User: How does this 90-residue minibinder sit on its target, a DUF6504 domain-containing protein from candidate division Zixibacteria?

Starting design: QNYGLTIRMENYDLETVKIVKDYLKKYLPKYVDKKELDKKINESESLIDSIFDAFDFLLEFVSEEDIIKDKELVDFLKKNGITITVKIEQ

Target: MNEPEFISEAVAVVRDEKLGGPVSFRWRGHEYAVKEVIATWADCGFPAGAPRKKDWRLRRHRNYYRVETTDGAVYELYHDRGVKLAPGNWVLYCRLA

Advisor: The binder's first strand pairs with the target strand running from Thr40 to Cys44. Binder Tyr12, Leu14, Val17 and Ile48 gather around target Leu19. The binder's third helix rests Phe52 on the target's sheet, while acidic side chains in and near that helix meet target Arg15, Arg59 and Arg81. All structures here, and all verdicts on whether binding rises, falls or holds, are computed rather than measured.

User: What happens with aspartate in place of Tyr3, glutamate in place of Leu47 and threonine in place of Asp56 in the binder?

Advisor: This variant performs about the same in silico, so the start remains the working design. Position 3 stops packing against target Phe46 but keeps its backbone hydrogen bond, and Glu47 holds target Lys18 as leucine did. Thr56 gives up bonds to target Trp56 and His61, suggesting that these are dispensable.

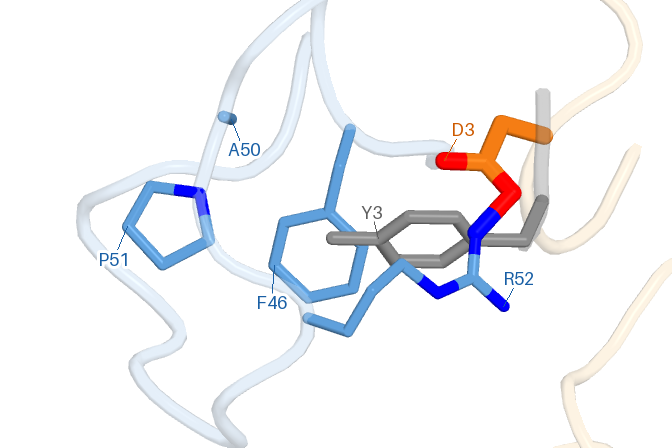
Aspartate in place of Tyr3 near target Phe46 and Ala50, with the old side chain gray, the new one orange and target residues blue. The close-ups each come from a single predicted structure, whose polar contacts are dashed; the discussion ignores those that don't recur across predictions.

User: And phenylalanine in place of Tyr3, methionine in place of Ile7 and leucine in place of Phe52?

Advisor: Predicted affinity is essentially unchanged, and nothing is kept. Phe3 adds contact with target Ala50, and Met7 with target Ala42. Leu52 leaves target Thr40 and Trp41 but reaches Arg81, so gains and losses may cancel.

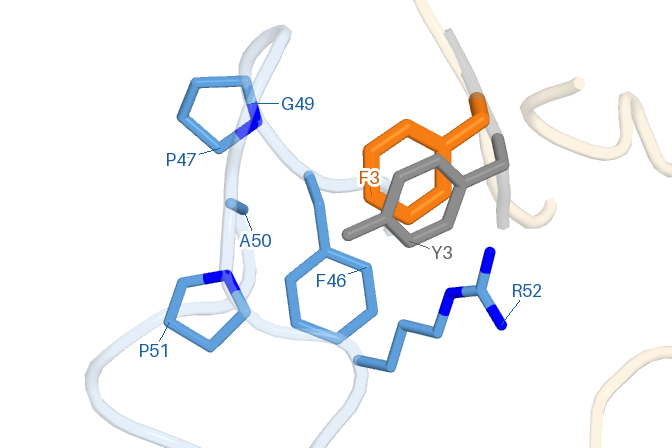
Phenylalanine in place of Tyr3, with target Phe46, Pro47 and Ala50.

User: What about tryptophan in place of Tyr12 and aspartate in place of Glu45?

Advisor: The pair underperforms in silico and is dropped. Both positions lie in loops. Tryptophan still lies against target Leu19 but lacks tyrosine's hydrogen bond to the target's Gly21 backbone, and the shorter aspartate loses the salt bridge to target Arg15. Either loss could be responsible.

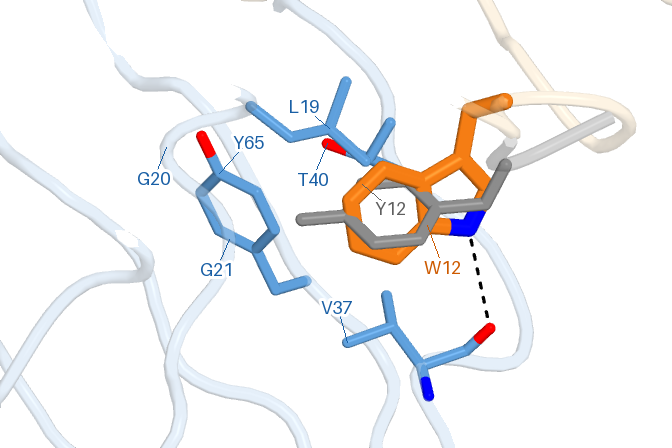
Tryptophan in place of Tyr12, among target Leu19, Gly21, Val37 and Thr40.

User: How about aspartate in place of Tyr3, phenylalanine in place of Gly4 and aspartate in place of Glu60?

Advisor: The computed result is a tie, leaving the working design as it is. Asp3 lets go of target Phe46, but Phe4 covers that residue instead, perhaps compensating. Asp60 trades packing against target Trp56 for a salt bridge to Arg59, which binder Glu64 relinquishes.

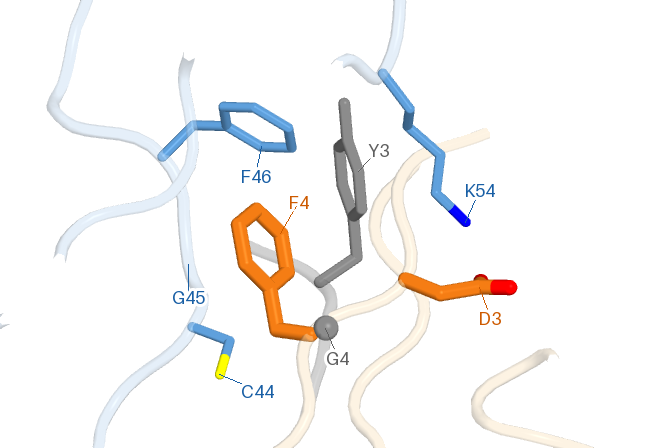
Aspartate in place of Tyr3 and phenylalanine in place of Gly4 near target Gly45 and Phe46, with the old binder overlaid on the new pose.

User: What do tyrosine in place of Lys40 and tyrosine in place of Phe61 do?

Advisor: They are expected to enhance affinity, and this variant becomes the working design. Their own contacts explain little: Tyr40, in the second helix, only grazes target Lys84, and Tyr61, in the third, has no lasting target contact. The effect may be indirect, since binder Asp56 and Glu60 now pair with target Arg59, taking over from binder Glu64.

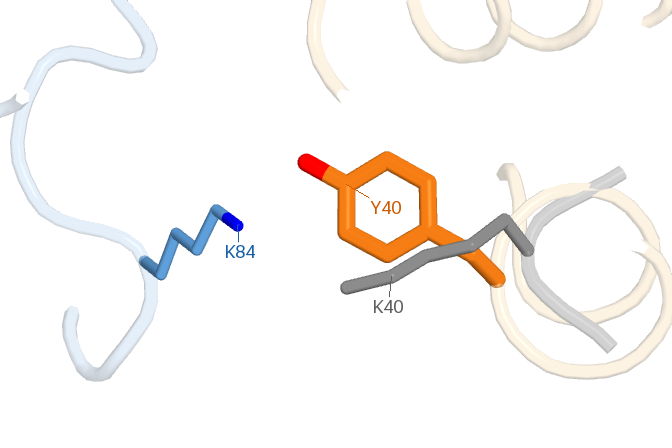
Tyrosine in place of Lys40, with target Lys84.

User: On that background, what about arginine in place of Ile7 and arginine in place of Glu60?

Advisor: Affinity is expected to fall, so neither stays. Arg7 loses isoleucine's packing against target Ala42, and Arg60 cannot form a salt bridge with the similarly charged target Arg59. Backbone bonds to target Cys44 and Phe46 also disappear, suggesting looser strand pairing.

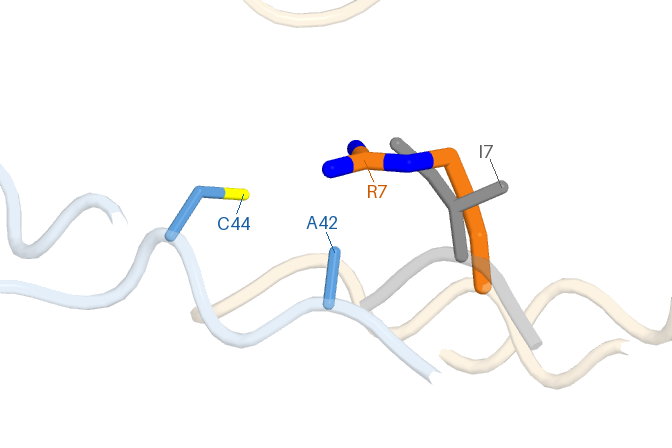
Arginine in place of Ile7, with target Ala42 and Cys44.

User: And phenylalanine in place of Leu14, arginine in place of Phe52 and leucine in place of Glu60?

Advisor: This variant underperforms the working design in silico and is set aside. Phe14 keeps leucine's partners, target Lys18 and Leu19. Arg52 hydrogen-bonds to target Thr40 and Asn63 but loses Trp41, while Leu60 finds new packing without the bridge to target Arg59. The new contacts apparently do not repay the lost ones.

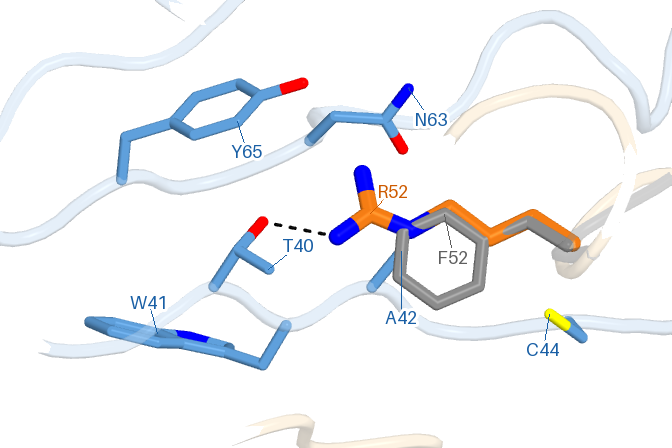
Arginine in place of Phe52 near target Thr40, Trp41 and Asn63, with the old binder overlaid on the new pose.

User: What about histidine in place of Gln1, leucine in place of Phe52 and alanine in place of Glu60?

Advisor: These replacements are expected to reduce affinity and are not kept. Position 1 hardly engages the target either way. Leu52 covers less of the sheet, and Ala60 loses target Trp56 and Arg59. Leu52 appeared earlier in a neutral variant, which casts some suspicion on the missing acid.

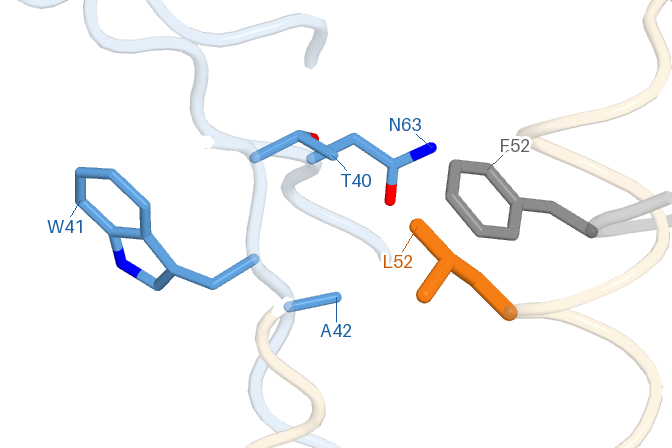
Leucine in place of Phe52, with target Thr40, Trp41, Ala42 and Asn63.

User: How do histidine in place of Tyr12, valine in place of Ile48 and serine in place of Glu64 fare?

Advisor: They roughly match the working design in silico, so it stands. His12 leaves target Leu19 and Gly21 but hydrogen-bonds to Val37 and Thr40, possibly substituting for tyrosine's polar anchor. Val48 preserves the grip on target Leu19, and Glu64 had little contact left to lose.

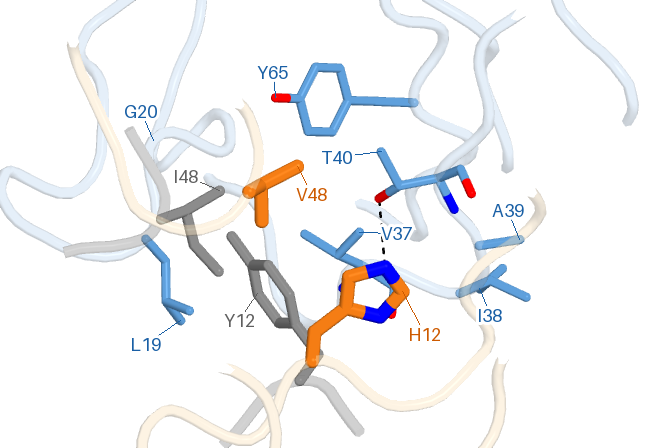
Histidine in place of Tyr12 and valine in place of Ile48, with target Leu19, Val37 and Thr40.

User: And glutamine in place of Ile7, alanine in place of Glu45 and phenylalanine in place of Glu89?

Advisor: The variant underperforms severely in silico and is rejected. It cannot be placed reliably on the target, so its contacts are unknown. Ile7 had packed against target Ala42 and Glu45 had paired with target Arg15, making these likelier causes than the peripheral position 89.

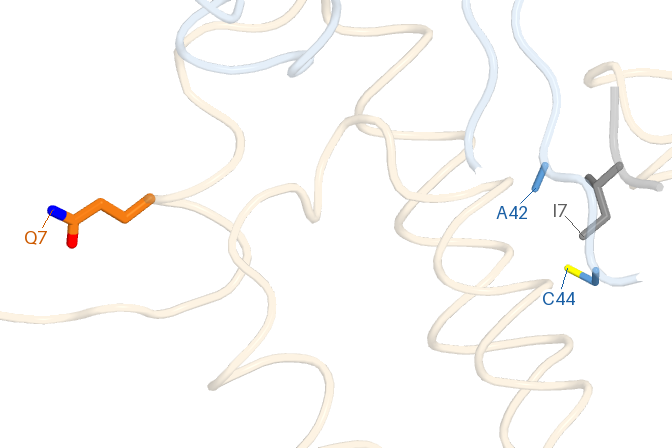
Glutamine in place of Ile7 near target Ala42 and Cys44, with the variant overlaid on the earlier design's pose.

User: What about phenylalanine in place of Tyr12, leucine in place of Phe52 and tyrosine in place of Asp53?

Advisor: A large drop in affinity is predicted, and none is carried forward. Phe12 merely brushes target Leu19, with no bond to Gly21. Leu52 loses target Thr40 and Trp41, and Tyr53 exchanges the salt bridge with target Arg81 for packing. Disturbing several anchors together may explain the size of the drop.

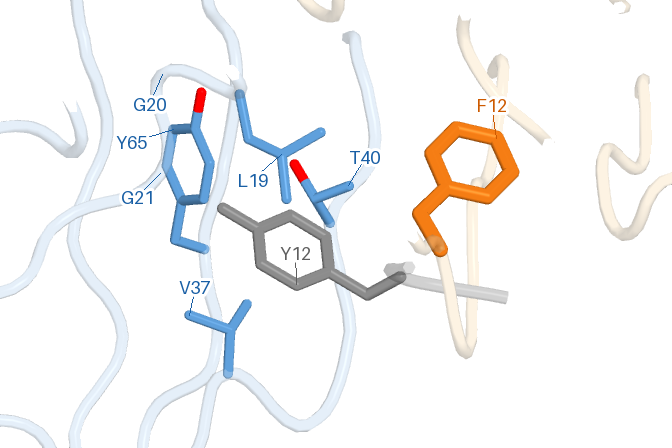
Phenylalanine in place of Tyr12, with target Leu19, Gly21 and Val37.

User: What happens with methionine in place of Leu14 and proline in place of Asp56?

Advisor: Modelled binding holds about level, and the working design is unchanged. Met14 keeps the contacts with target Lys18 and Leu19. Pro56 rests against target Cys44, abandoning aspartate's polar links to Trp56, Arg59 and His61. Given that proline often strains helices, this position seems tolerant.

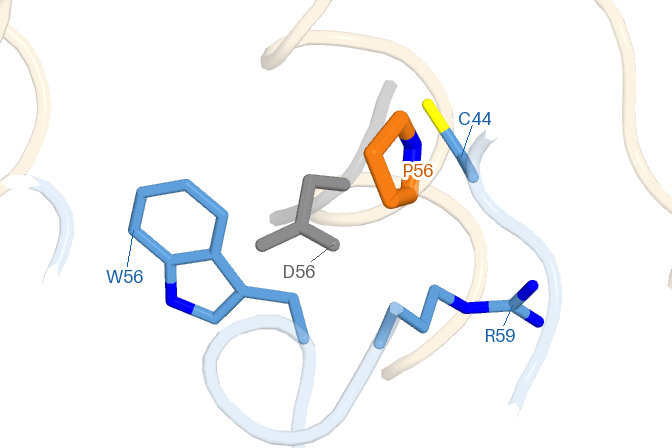
Proline in place of Asp56 near target Cys44, Trp56 and Arg59, with the old binder overlaid on the new pose.

User: And isoleucine in place of Leu47 with glutamate in place of Asp56?

Advisor: This pair is expected to reduce affinity and is discarded. Ile47 touches target Leu19 but loses both the backbone bond and the packing with target Lys18. Glu56 retains target His61, yet neither it nor binder Glu60 now bridges to target Arg59. The cost could arise at either site.

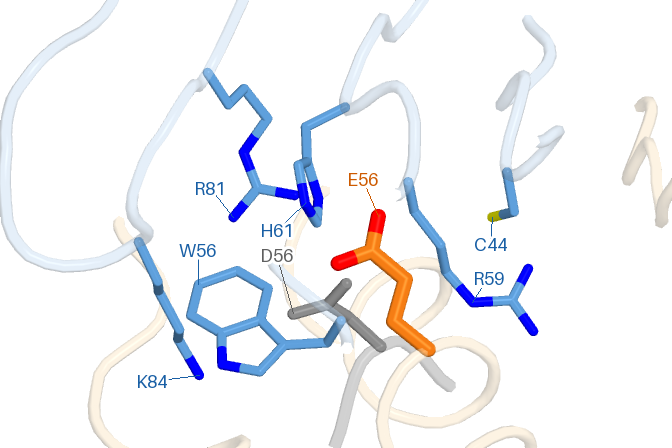
Glutamate in place of Asp56, with target Cys44, Trp56, Arg59 and His61.

User: How about tyrosine in place of Leu5 and aspartate in place of Ser46?

Advisor: In silico the variant underperforms, so it is not adopted. Tyr5 keeps its strand pairing but shifts its side chain from target Cys44 to Phe46. Asp46 gains a salt bridge to target Arg15 while losing serine's bond to the target's Leu19 backbone. Binder Ile7 and Met9 also lose packing, which may help outweigh the extra charge pair.

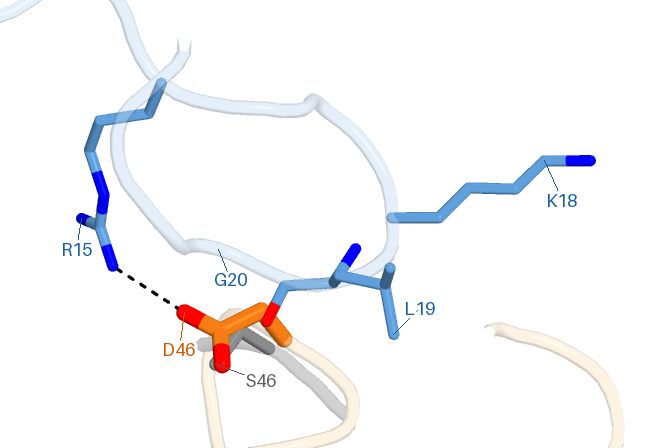
Aspartate in place of Ser46 near target Arg15 and Leu19, with the old binder overlaid on the new pose.

User: What about valine in place of Ile7, isoleucine in place of Met9 and glutamate in place of Asp56?

Advisor: This variant outperforms the working design in silico and succeeds it. Val7 and Ile9 keep the backbone bonds to target Ala42 and Thr40, although valine no longer packs against Ala42. Both are beta-branched, a shape that suits strands. Glu56 leaves target Trp56 and His61 for Cys44 and the Gly45 backbone, this time retaining Arg59. Since Glu56 also appeared in a losing variant, the credit belongs to the combination.

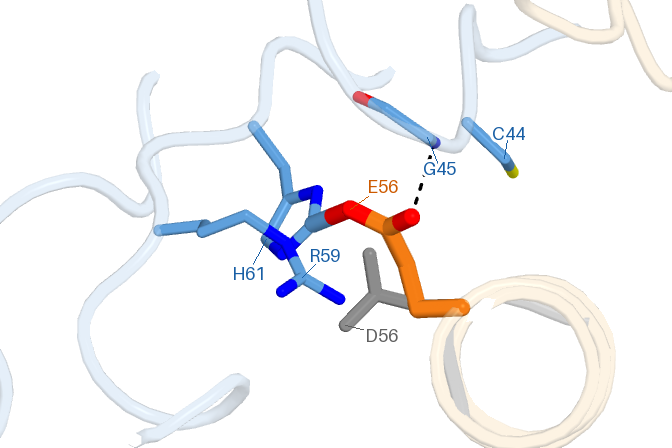
Glutamate in place of Asp56 near target Cys44, Gly45 and Arg59, with the old binder overlaid on the new pose.

User: And serine in place of Gly4 with phenylalanine in place of Tyr12?

Advisor: Lower affinity is expected, so both are dropped. Ser4, like glycine, only skims the target. Phe12 still packs against target Leu19 and Val37 but has no hydroxyl for Gly21, again suggesting that a hydrogen bond matters here. Salt bridges from binder Asp49 to target Arg81 and from binder Glu56 to target Arg59 also vanish.

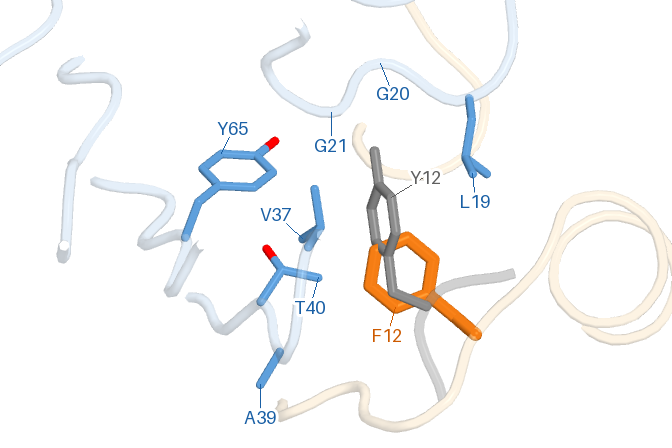
Phenylalanine in place of Tyr12, with target Leu19, Gly21, Val37 and Ala39.

User: Which design comes out best overall?

Advisor: The best carries Val7, Ile9, Tyr40, Glu56 and Tyr61. It outperforms the start in silico, and its interface is predicted with confidence, with Tyr40 now lying against target Trp56.

Final design: QNYGLTVRIENYDLETVKIVKDYLKKYLPKYVDKKELDKYINESESLIDSIFDAFEFLLEYVSEEDIIKDKELVDFLKKNGITITVKIEQ

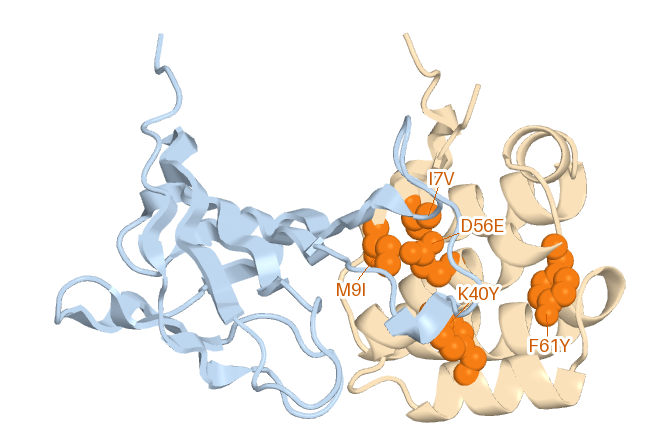
The whole final complex, with the target pale blue, the binder pale orange and side chains that differ from the start as orange spheres.

User: What does this target want from a binder?

Advisor: Replacements always came in groups, so lessons about single positions are inferences. The predictions favor a binder strand paired through positions 5, 7 and 9 with target Cys44, Ala42 and Thr40, carrying nonpolar side chains such as valine at 7 and isoleucine at 9. Around target Leu19 they favor hydrophobic residues at binder positions 14, 17 and 48, along with Ser46 and Leu47 bonding to the target backbone. Position 12 does best with a ring that can also hydrogen-bond, tyrosine or perhaps histidine, and phenylalanine is the safest cover for the sheet at 52.

They also favor acids facing the target's arginines: binder Glu45 and Asp49 for Arg15, Asp49 and Asp53 for Arg81, and Glu60 and the more flexible choice at 56 for Arg59. Binder position 3 appears forgiving. The choices to avoid, seen only in variants with weaker predicted binding, include arginine or glutamine at 7, phenylalanine or tryptophan at 12, a shortened side chain at 45, and loss of the acid at 53 or 60.